# Minibinder swaps against bacterial Cas2

The target was the bacterial CRISPR-associated endoribonuclease Cas2: MHVVIAFDVSDNRARYRVVRVLKGYARRVQKSVFEAVDLDRASYLRMRSLVEVHIDPSTDSVRYYRLCGSCVERVEHYGVGPGVLDGPEICEVV

The starting design was a 94-residue helical minibinder: DVDELKRLQREIHDVQQELYKYLPEEEADEIDKEFVALVYETADILEALVIAEEAGGEDAEEKLKKIRKDIERAKRKFERLKAEVERLIKEKKQ

Here is the predicted structure of the unmutated complex.
Amino acid sequence: MHVVIAFDVSDNRARYRVVRVLKGYARRVQKSVFEAVDLDRASYLRMRSLVEVHIDPSTDSVRYYRLCGSCVERVEHYGVGPGVLDGPEICEVV
Amino acid sequence: DVDELKRLQREIHDVQQELYKYLPEEEADEIDKEFVALVYETADILEALVIAEEAGGEDAEEKLKKIRKDIERAKRKFERLKAEVERLIKEKKQ
């Protein structure tokens, strides 16, 4: 399955841990958005358990958008993102 | 079994929240290393459980028996860590 993971986590520690988990399963495409391709169900459920264990459901949220293969190919990107090479502004902002 | 692991993960999260609520960040970080390790252990068990249940087959019963033992071991580790945290919080609580 192909999954887009978008999260809104307020606590810095929890957010760091969520990012660490997601990097094991997916590519970070935006600060709070990850994309996983070719994820089997067991791996998907493991990923969810690890993400959800670090957050507080009363203040935080995570969305999982499960996409068909053709839908993944239609994902379009505009602008800068994690790992996208761009100009000197990334160097100065970092 | 899946529900049981999810409940354990929620309990771990609750204790982690208590840990950071009542202890200084540096002290909490040290103890939390063990909770993080336990969280990943429970996620591994959950993955193995999902695979075994979805596959079914002739070996499913033996795999599920091993998974049950792994769950009980994880629960014992959690109870030990929880008791340690409760003692530390009691000492710090005014």
């Amino acid at each position: 399955m192909h999954v887009v993971i978008a999260f809104d986590v307020s606590d810095n520690r929890a957010r760091y841990r969520v990012v660490r988990v997601l990097k094991g399963y997916a590519r970070r495409v935006q600060k709070s958005v990850f994309e996983a391709v070719d994820l089997d169900r067991a791996s998907y459920l493991r990923m969810r358990s690890l993400v959800e264990v670090h957050i507080d459901p009363s203040t935080d949220s995570v969305r999982y958008y499960r996409l068909c293969g053709s839908c993944v190919e239609r994902v379009e990107h505009y602008g800068v993102g994690p790992g996208v090479l761009d100009g000197p502004e990334i160097c100065e902002v970092v | 079994d899946v529900d049981e692991l999810k409940r354990l993960q929620r309990e771990i999260h609750d204790v982690q929240q208590e840990l950071y609520k009542y202890l200084p960040e540096e002290e909490a970080d040290e103890i939390d290393k063990e909770f993080v390790a336990l969280v990943y252990e429970t996620a591994d068990i959950l993955e193995a459980l999902v695979i075994a249940e979805e596959a079914g087959g002739e070996d499913a019963e033996e795999k599920l028996k091993k998974i049950r033992k792994d769950i009980e071991r994880a629960k014992r580790k959690f109870e030990r860590l929880k008791a340690e945290v409760e003692r530390l919080i009691k000492e710090k609580k005014q």

The site was mostly helical, taking in target R13, R17 and the stretch from R41 to I55. Binder helix 2 ran along it, with helix 1 alongside. Nothing was tested at the bench, so every structure and outcome here is a model's prediction. Each step altered the incumbent, the best design up to then, and all swaps are in the binder.

## E54F

The E54F variant was predicted to associate far less readily than the incumbent. In helix 2, E54 had formed a salt bridge with target R41, which phenylalanine cannot do. Lost charge or added bulk may explain why the variant found no reliable placement.

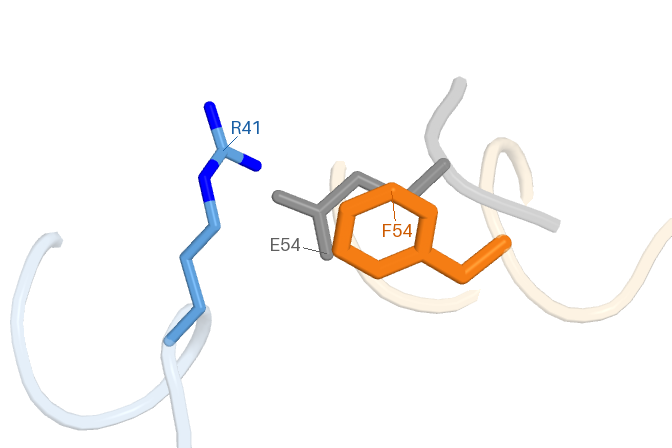
E54F beside target R41, with the old side chain gray, the new one orange and target residues blue. In every panel, a dashed line is a polar contact in that particular model; the text follows the consensus of the predictions, so the two can differ.

## L46S

With L46S, the binder was expected to bind far less avidly. L46, in helix 2, had rested against target L45. Small, polar serine probably left that hydrophobic patch uncovered, and the complex became uncertain.

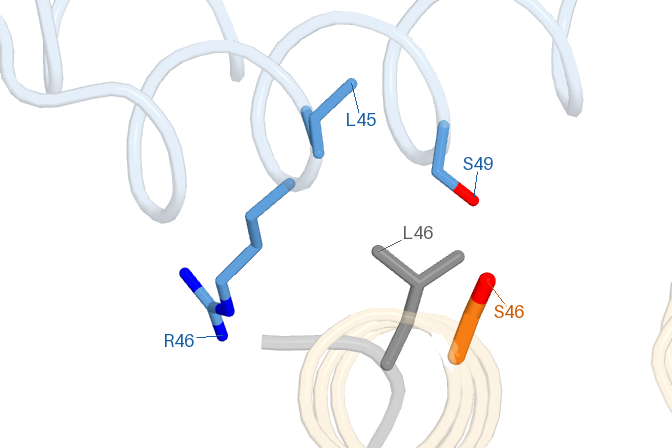
L46S near target L45, R46 and S49.

## D44W

D44W was classed as strongly affinity-reducing in the prediction. It traded helix 2's salt bridge between D44 and target R46 for a large neutral ring, and no dependable binding mode emerged.

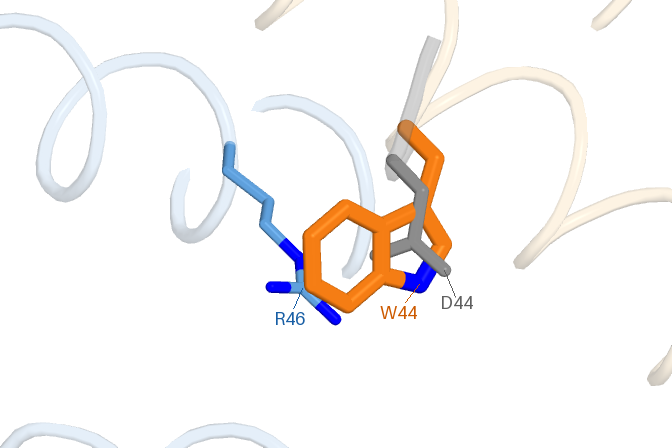
D44W beside target R46.

## V39T and D44I

V39T with D44I merited a look, as the pair severely impaired modelled binding. Threonine put a hydroxyl where helix 2 had met hydrophobic target V53, while isoleucine removed the charge facing target R46. Either could have unsettled the complex.

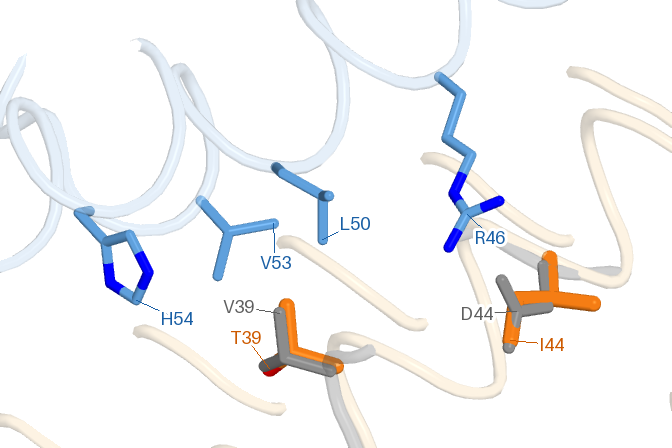
V39T and D44I with target R46, L50, V53 and H54.

## Q9E

The Q9E variant was predicted to associate more readily and became the incumbent. In helix 1, Q9 had leaned on target V53, whereas E9 hydrogen-bonded to target S49, whose hydroxyl suits a carboxylate.

Other contacts shifted too, so that bond may be only part of the reason. Binder Q16 gained a hydrogen bond to the target V53 backbone, and binder V50 moved from target L45 to R41. Binder Y20 lost its contact with target R13, and binder D32 its salt bridge with target R17.

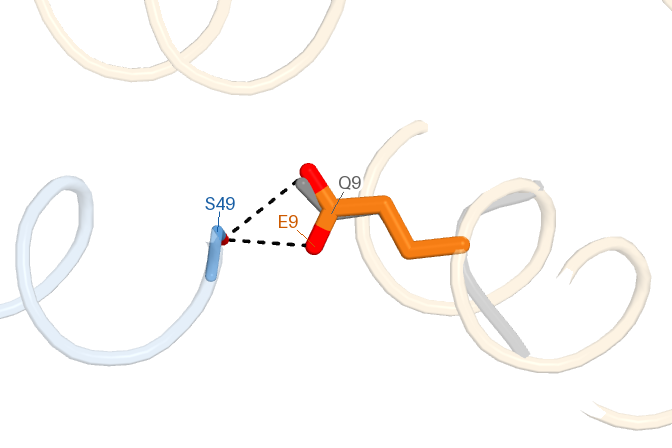
Q9E near target S49, with the old binder laid onto the new pose.

## A60V

With A60V, the binder was expected to bind much as before, so the incumbent stayed. Neither side chain at this helix 3 position made lasting contact with the target.

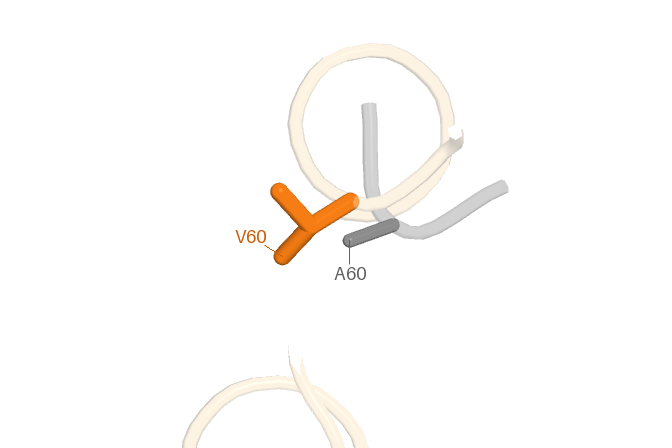
A60V, with no target residue close enough to draw.

## D29Y

D29Y was classed as affinity-enhancing by the model and was carried forward. In helix 2, D29 had formed a salt bridge with target R13. Tyrosine lay against both R13 and R17 and hydrogen-bonded to R17, while binder E26 picked up a salt bridge to R13. Aromatic rings sit well against arginines, so the binder probably gained packing while keeping a charge pair.

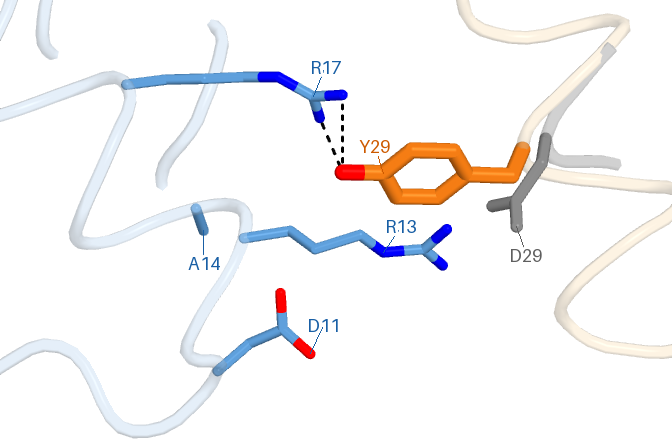
D29Y among target D11, R13, A14 and R17.

## Y29W and V36L

Y29W with V36L was notable for sharply weakening predicted binding, leaving no trustworthy complex. Tryptophan lacks the hydroxyl that tyrosine offered target R17, and leucine may have crowded helix 2's contact with target V53 and H54. Their effects were not separated.

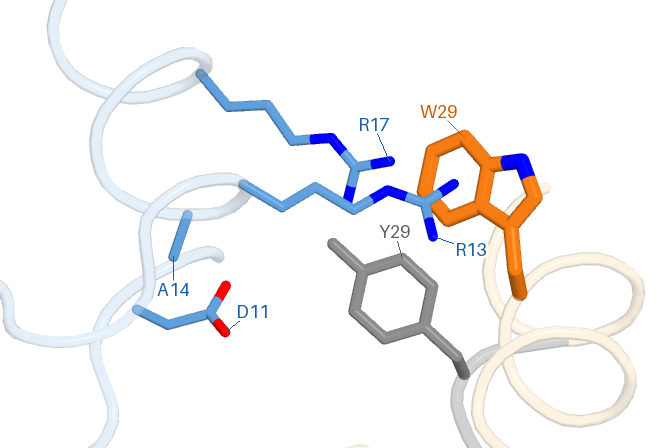
Y29W among target D11, R13, A14 and R17.

## E47M and I51V

The variant carrying E47M and I51V was predicted to associate less readily. In helix 2, M47 still lay against target A42 and R46 but lost the salt bridge to R46, while the shorter V51 only grazed A42. Either loss could have mattered.

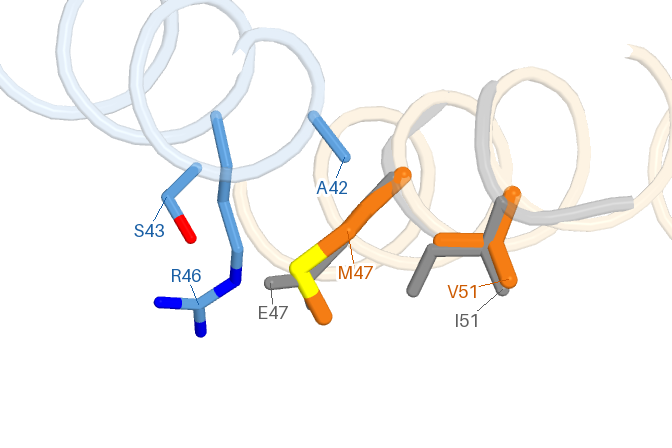
E47M and I51V with target A42, S43 and R46.

## Q16F and D44Y

With Q16F and D44Y, the binder was expected to bind far less avidly, and its placement was unresolved. Phenylalanine could not supply helix 1's hydrogen bond to the target V53 backbone, nor tyrosine the salt bridge to target R46.

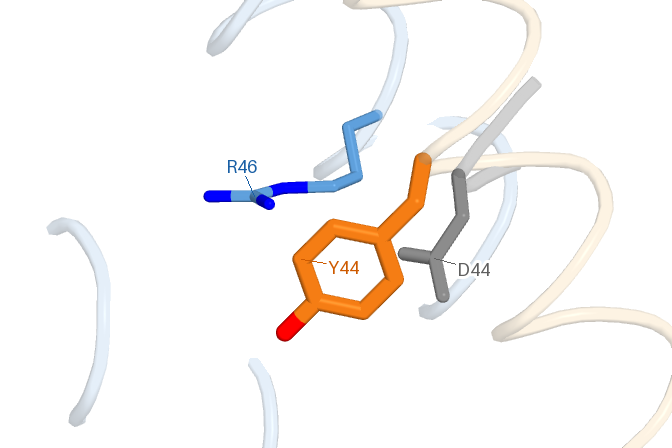
D44Y beside target R46.

## Q16R

Q16R was classed as roughly affinity-neutral in the prediction and was not kept. Arginine, also a donor, preserved the hydrogen bond to the target V53 backbone. Binder Y40 gained contact with target H54, while binder Q17 left target P57 and binder E25 left target D11 and R13.

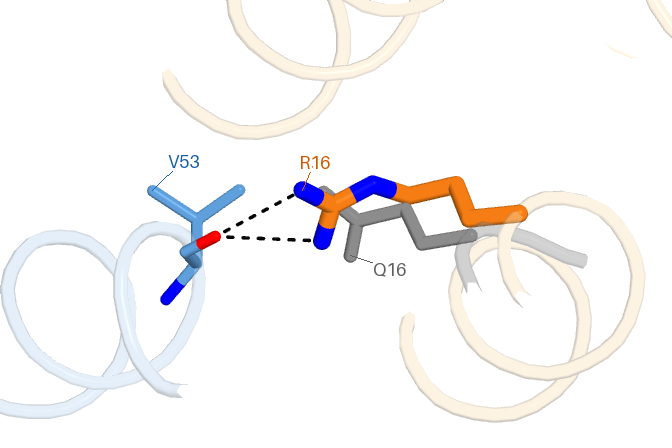
Q16R beside target V53.

## E26V and F35Y

E26V with F35Y deserved attention for greatly impairing computed binding. In helix 2, valine removed the salt bridge to target R13, and tyrosine added a hydroxyl to a ring that had only brushed target V53. The complex became uncertain, and neither swap could be singled out.

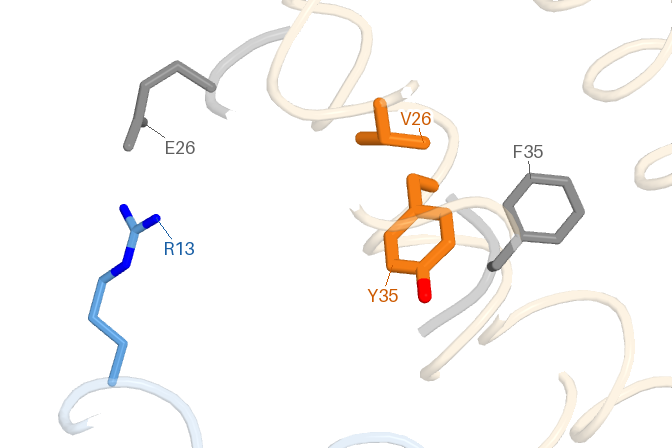
F35Y and E26V with target R13, the variant laid onto the earlier design's pose.

## H13Q and E47Y

The variant carrying H13Q and E47Y was predicted to associate more readily and became the incumbent. In helix 1, H13 had by then been resting on target V53, whereas Q13 hydrogen-bonded to the target E52 backbone and touched P57. Y47 gave up the salt bridge to target R46 but covered A42, S43 and R46. Binder Y40 also reached target H54.

The credit could not be divided, but an acid at position 47 was evidently dispensable in this combination.

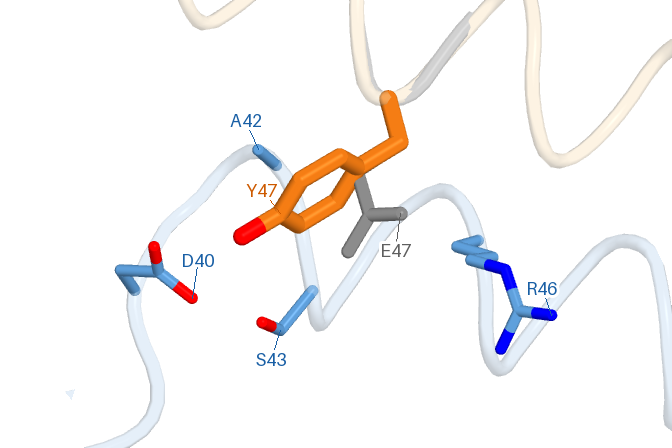
E47Y with target D40, A42, S43 and R46.

## D44Y

With D44Y alone, the binder was expected to bind far less avidly, and no credible complex formed. Tryptophan, isoleucine and tyrosine here all lacked aspartate's charge and added bulk, suggesting that target R46 favored a compact acidic partner.

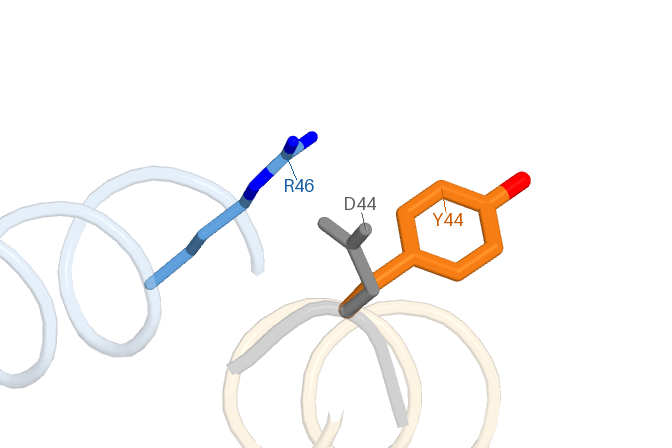
D44Y next to target R46.

## Q16R and P24S

Q16R with P24S was classed as about affinity-neutral by the model, leaving the incumbent in place. R16 again bonded to the target V53 backbone, and loop position 24 stayed clear of the target. Binder Y29 lost its R13 contact and R17 hydrogen bond on the target, and binder V39 left target S49, at no evident net cost.

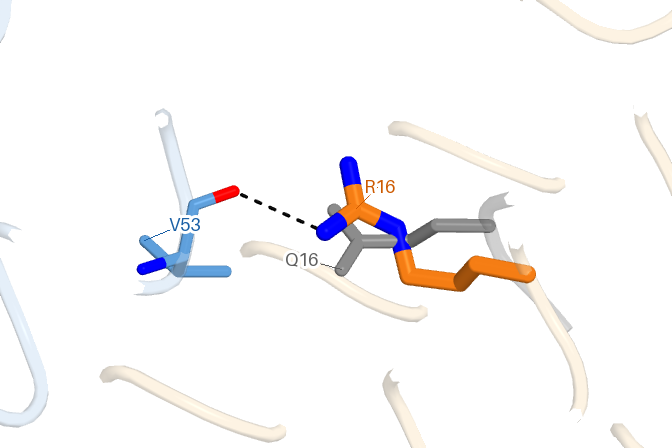
Q16R next to target V53.

## I89L

I89L was of interest for hardly moving predicted binding, and it was not kept. Neither residue engaged the target from helix 3. The salt bridge between binder E54 and target R41 reappeared without benefit, so its loss alone may not explain the E54F result.

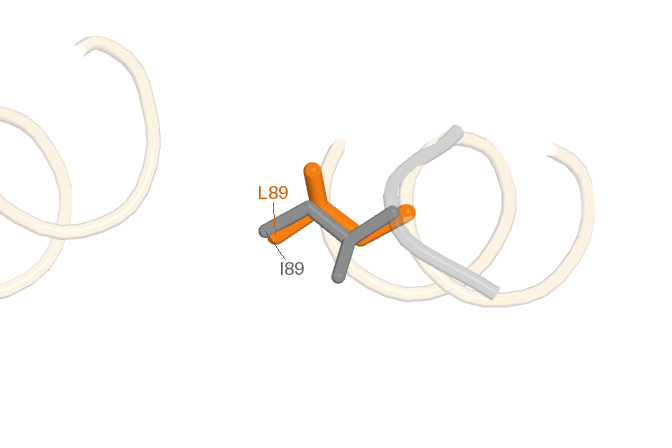
I89L, with no target residue near enough to draw.

## L46F

The L46F variant was predicted to associate far less readily and had no convincing placement. Phenylalanine kept a hydrophobic partner for target L45 but is larger and flatter than leucine. Since serine also fared badly, shape probably mattered along with hydrophobicity.

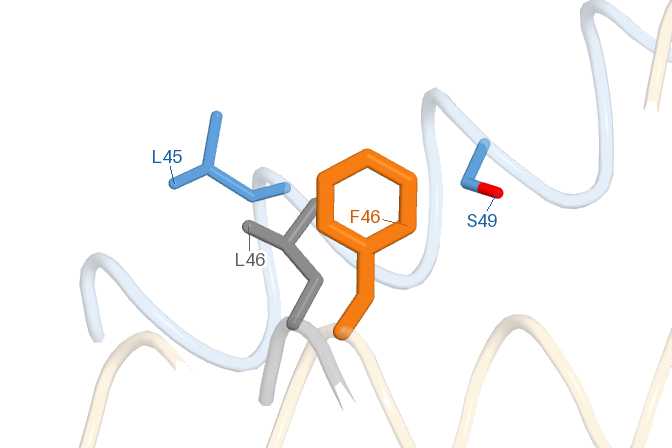
L46F near target L45 and S49.

## Y40D and V50L

With Y40D and V50L, the binder was expected to bind far less avidly, and its position became uncertain. In helix 2, Y40 had covered target L50 and H54 and hydrogen-bonded to H54, while V50 fitted against target R41 and A42. A charge beside the target's leucine, extra bulk at position 50, or both may have been responsible.

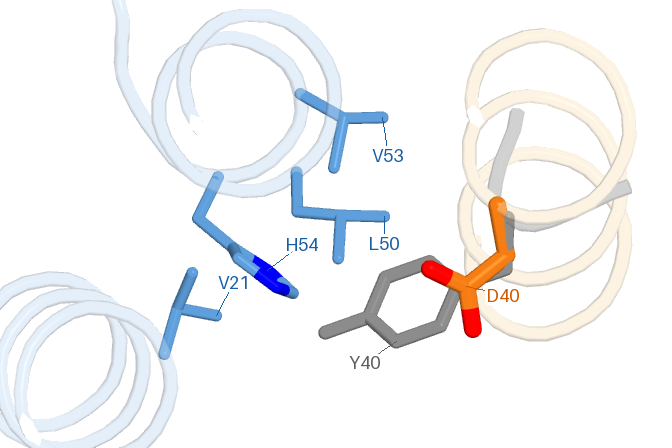
Y40D with target V21, L50, V53 and H54, the variant laid onto the earlier design's pose.

## E25K

E25K was classed as essentially affinity-neutral in the prediction and was not kept. In helix 2, E25 had paired with target R13 while sitting near the like-charged target D11. Lysine paired with D11 instead, apparently an even trade.

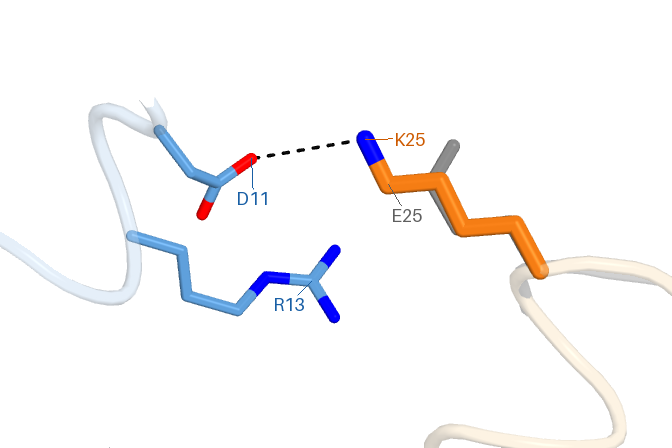
E25K near target D11 and R13.

## The final design and what Cas2 favored

The best design carried Q9E, H13Q, D29Y and E47Y: DVDELKRLEREIQDVQQELYKYLPEEEAYEIDKEFVALVYETADILYALVIAEEAGGEDAEEKLKKIRKDIERAKRKFERLKAEVERLIKEKKQ

It was predicted to bind far better than the start, with a confidently modelled interface.

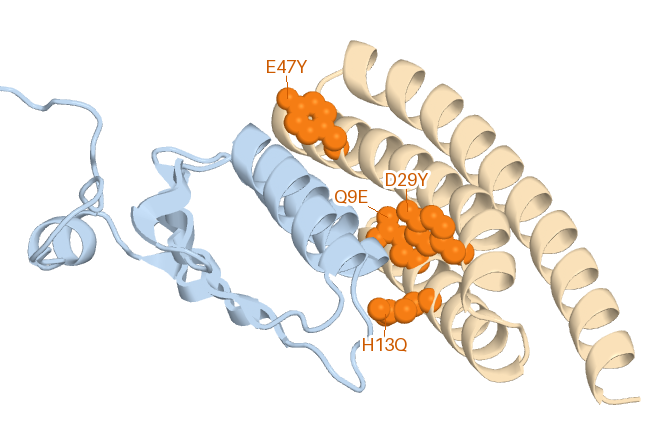
The final complex, with the target pale blue, the binder pale orange and side chains differing from the start as orange spheres.

The predictions favored a closely fitted, largely hydrophobic face on binder helix 2, with V36, V39, Y40, A43, L46, V50 and I51 covering the target from R41 to H54. Single swaps supported leucine at 46 against target L45, aspartate at 44 against target R46, and tyrosine at 29 across target R13 and R17. Support for E26, Q13, Y40 and Y47 came only from paired swaps.

On binder helix 1, the model favored hydrogen-bonding side chains: glutamate at 9 for target S49, glutamine at 13 for the target E52 backbone, and glutamine or arginine at 16 for the target V53 backbone.

The predictions argued against bulky neutral residues at binder position 44, serine or phenylalanine at 46, and phenylalanine at 54. Position 25 tolerated either charge, and the swaps at 24, 60 and 89 made little apparent difference.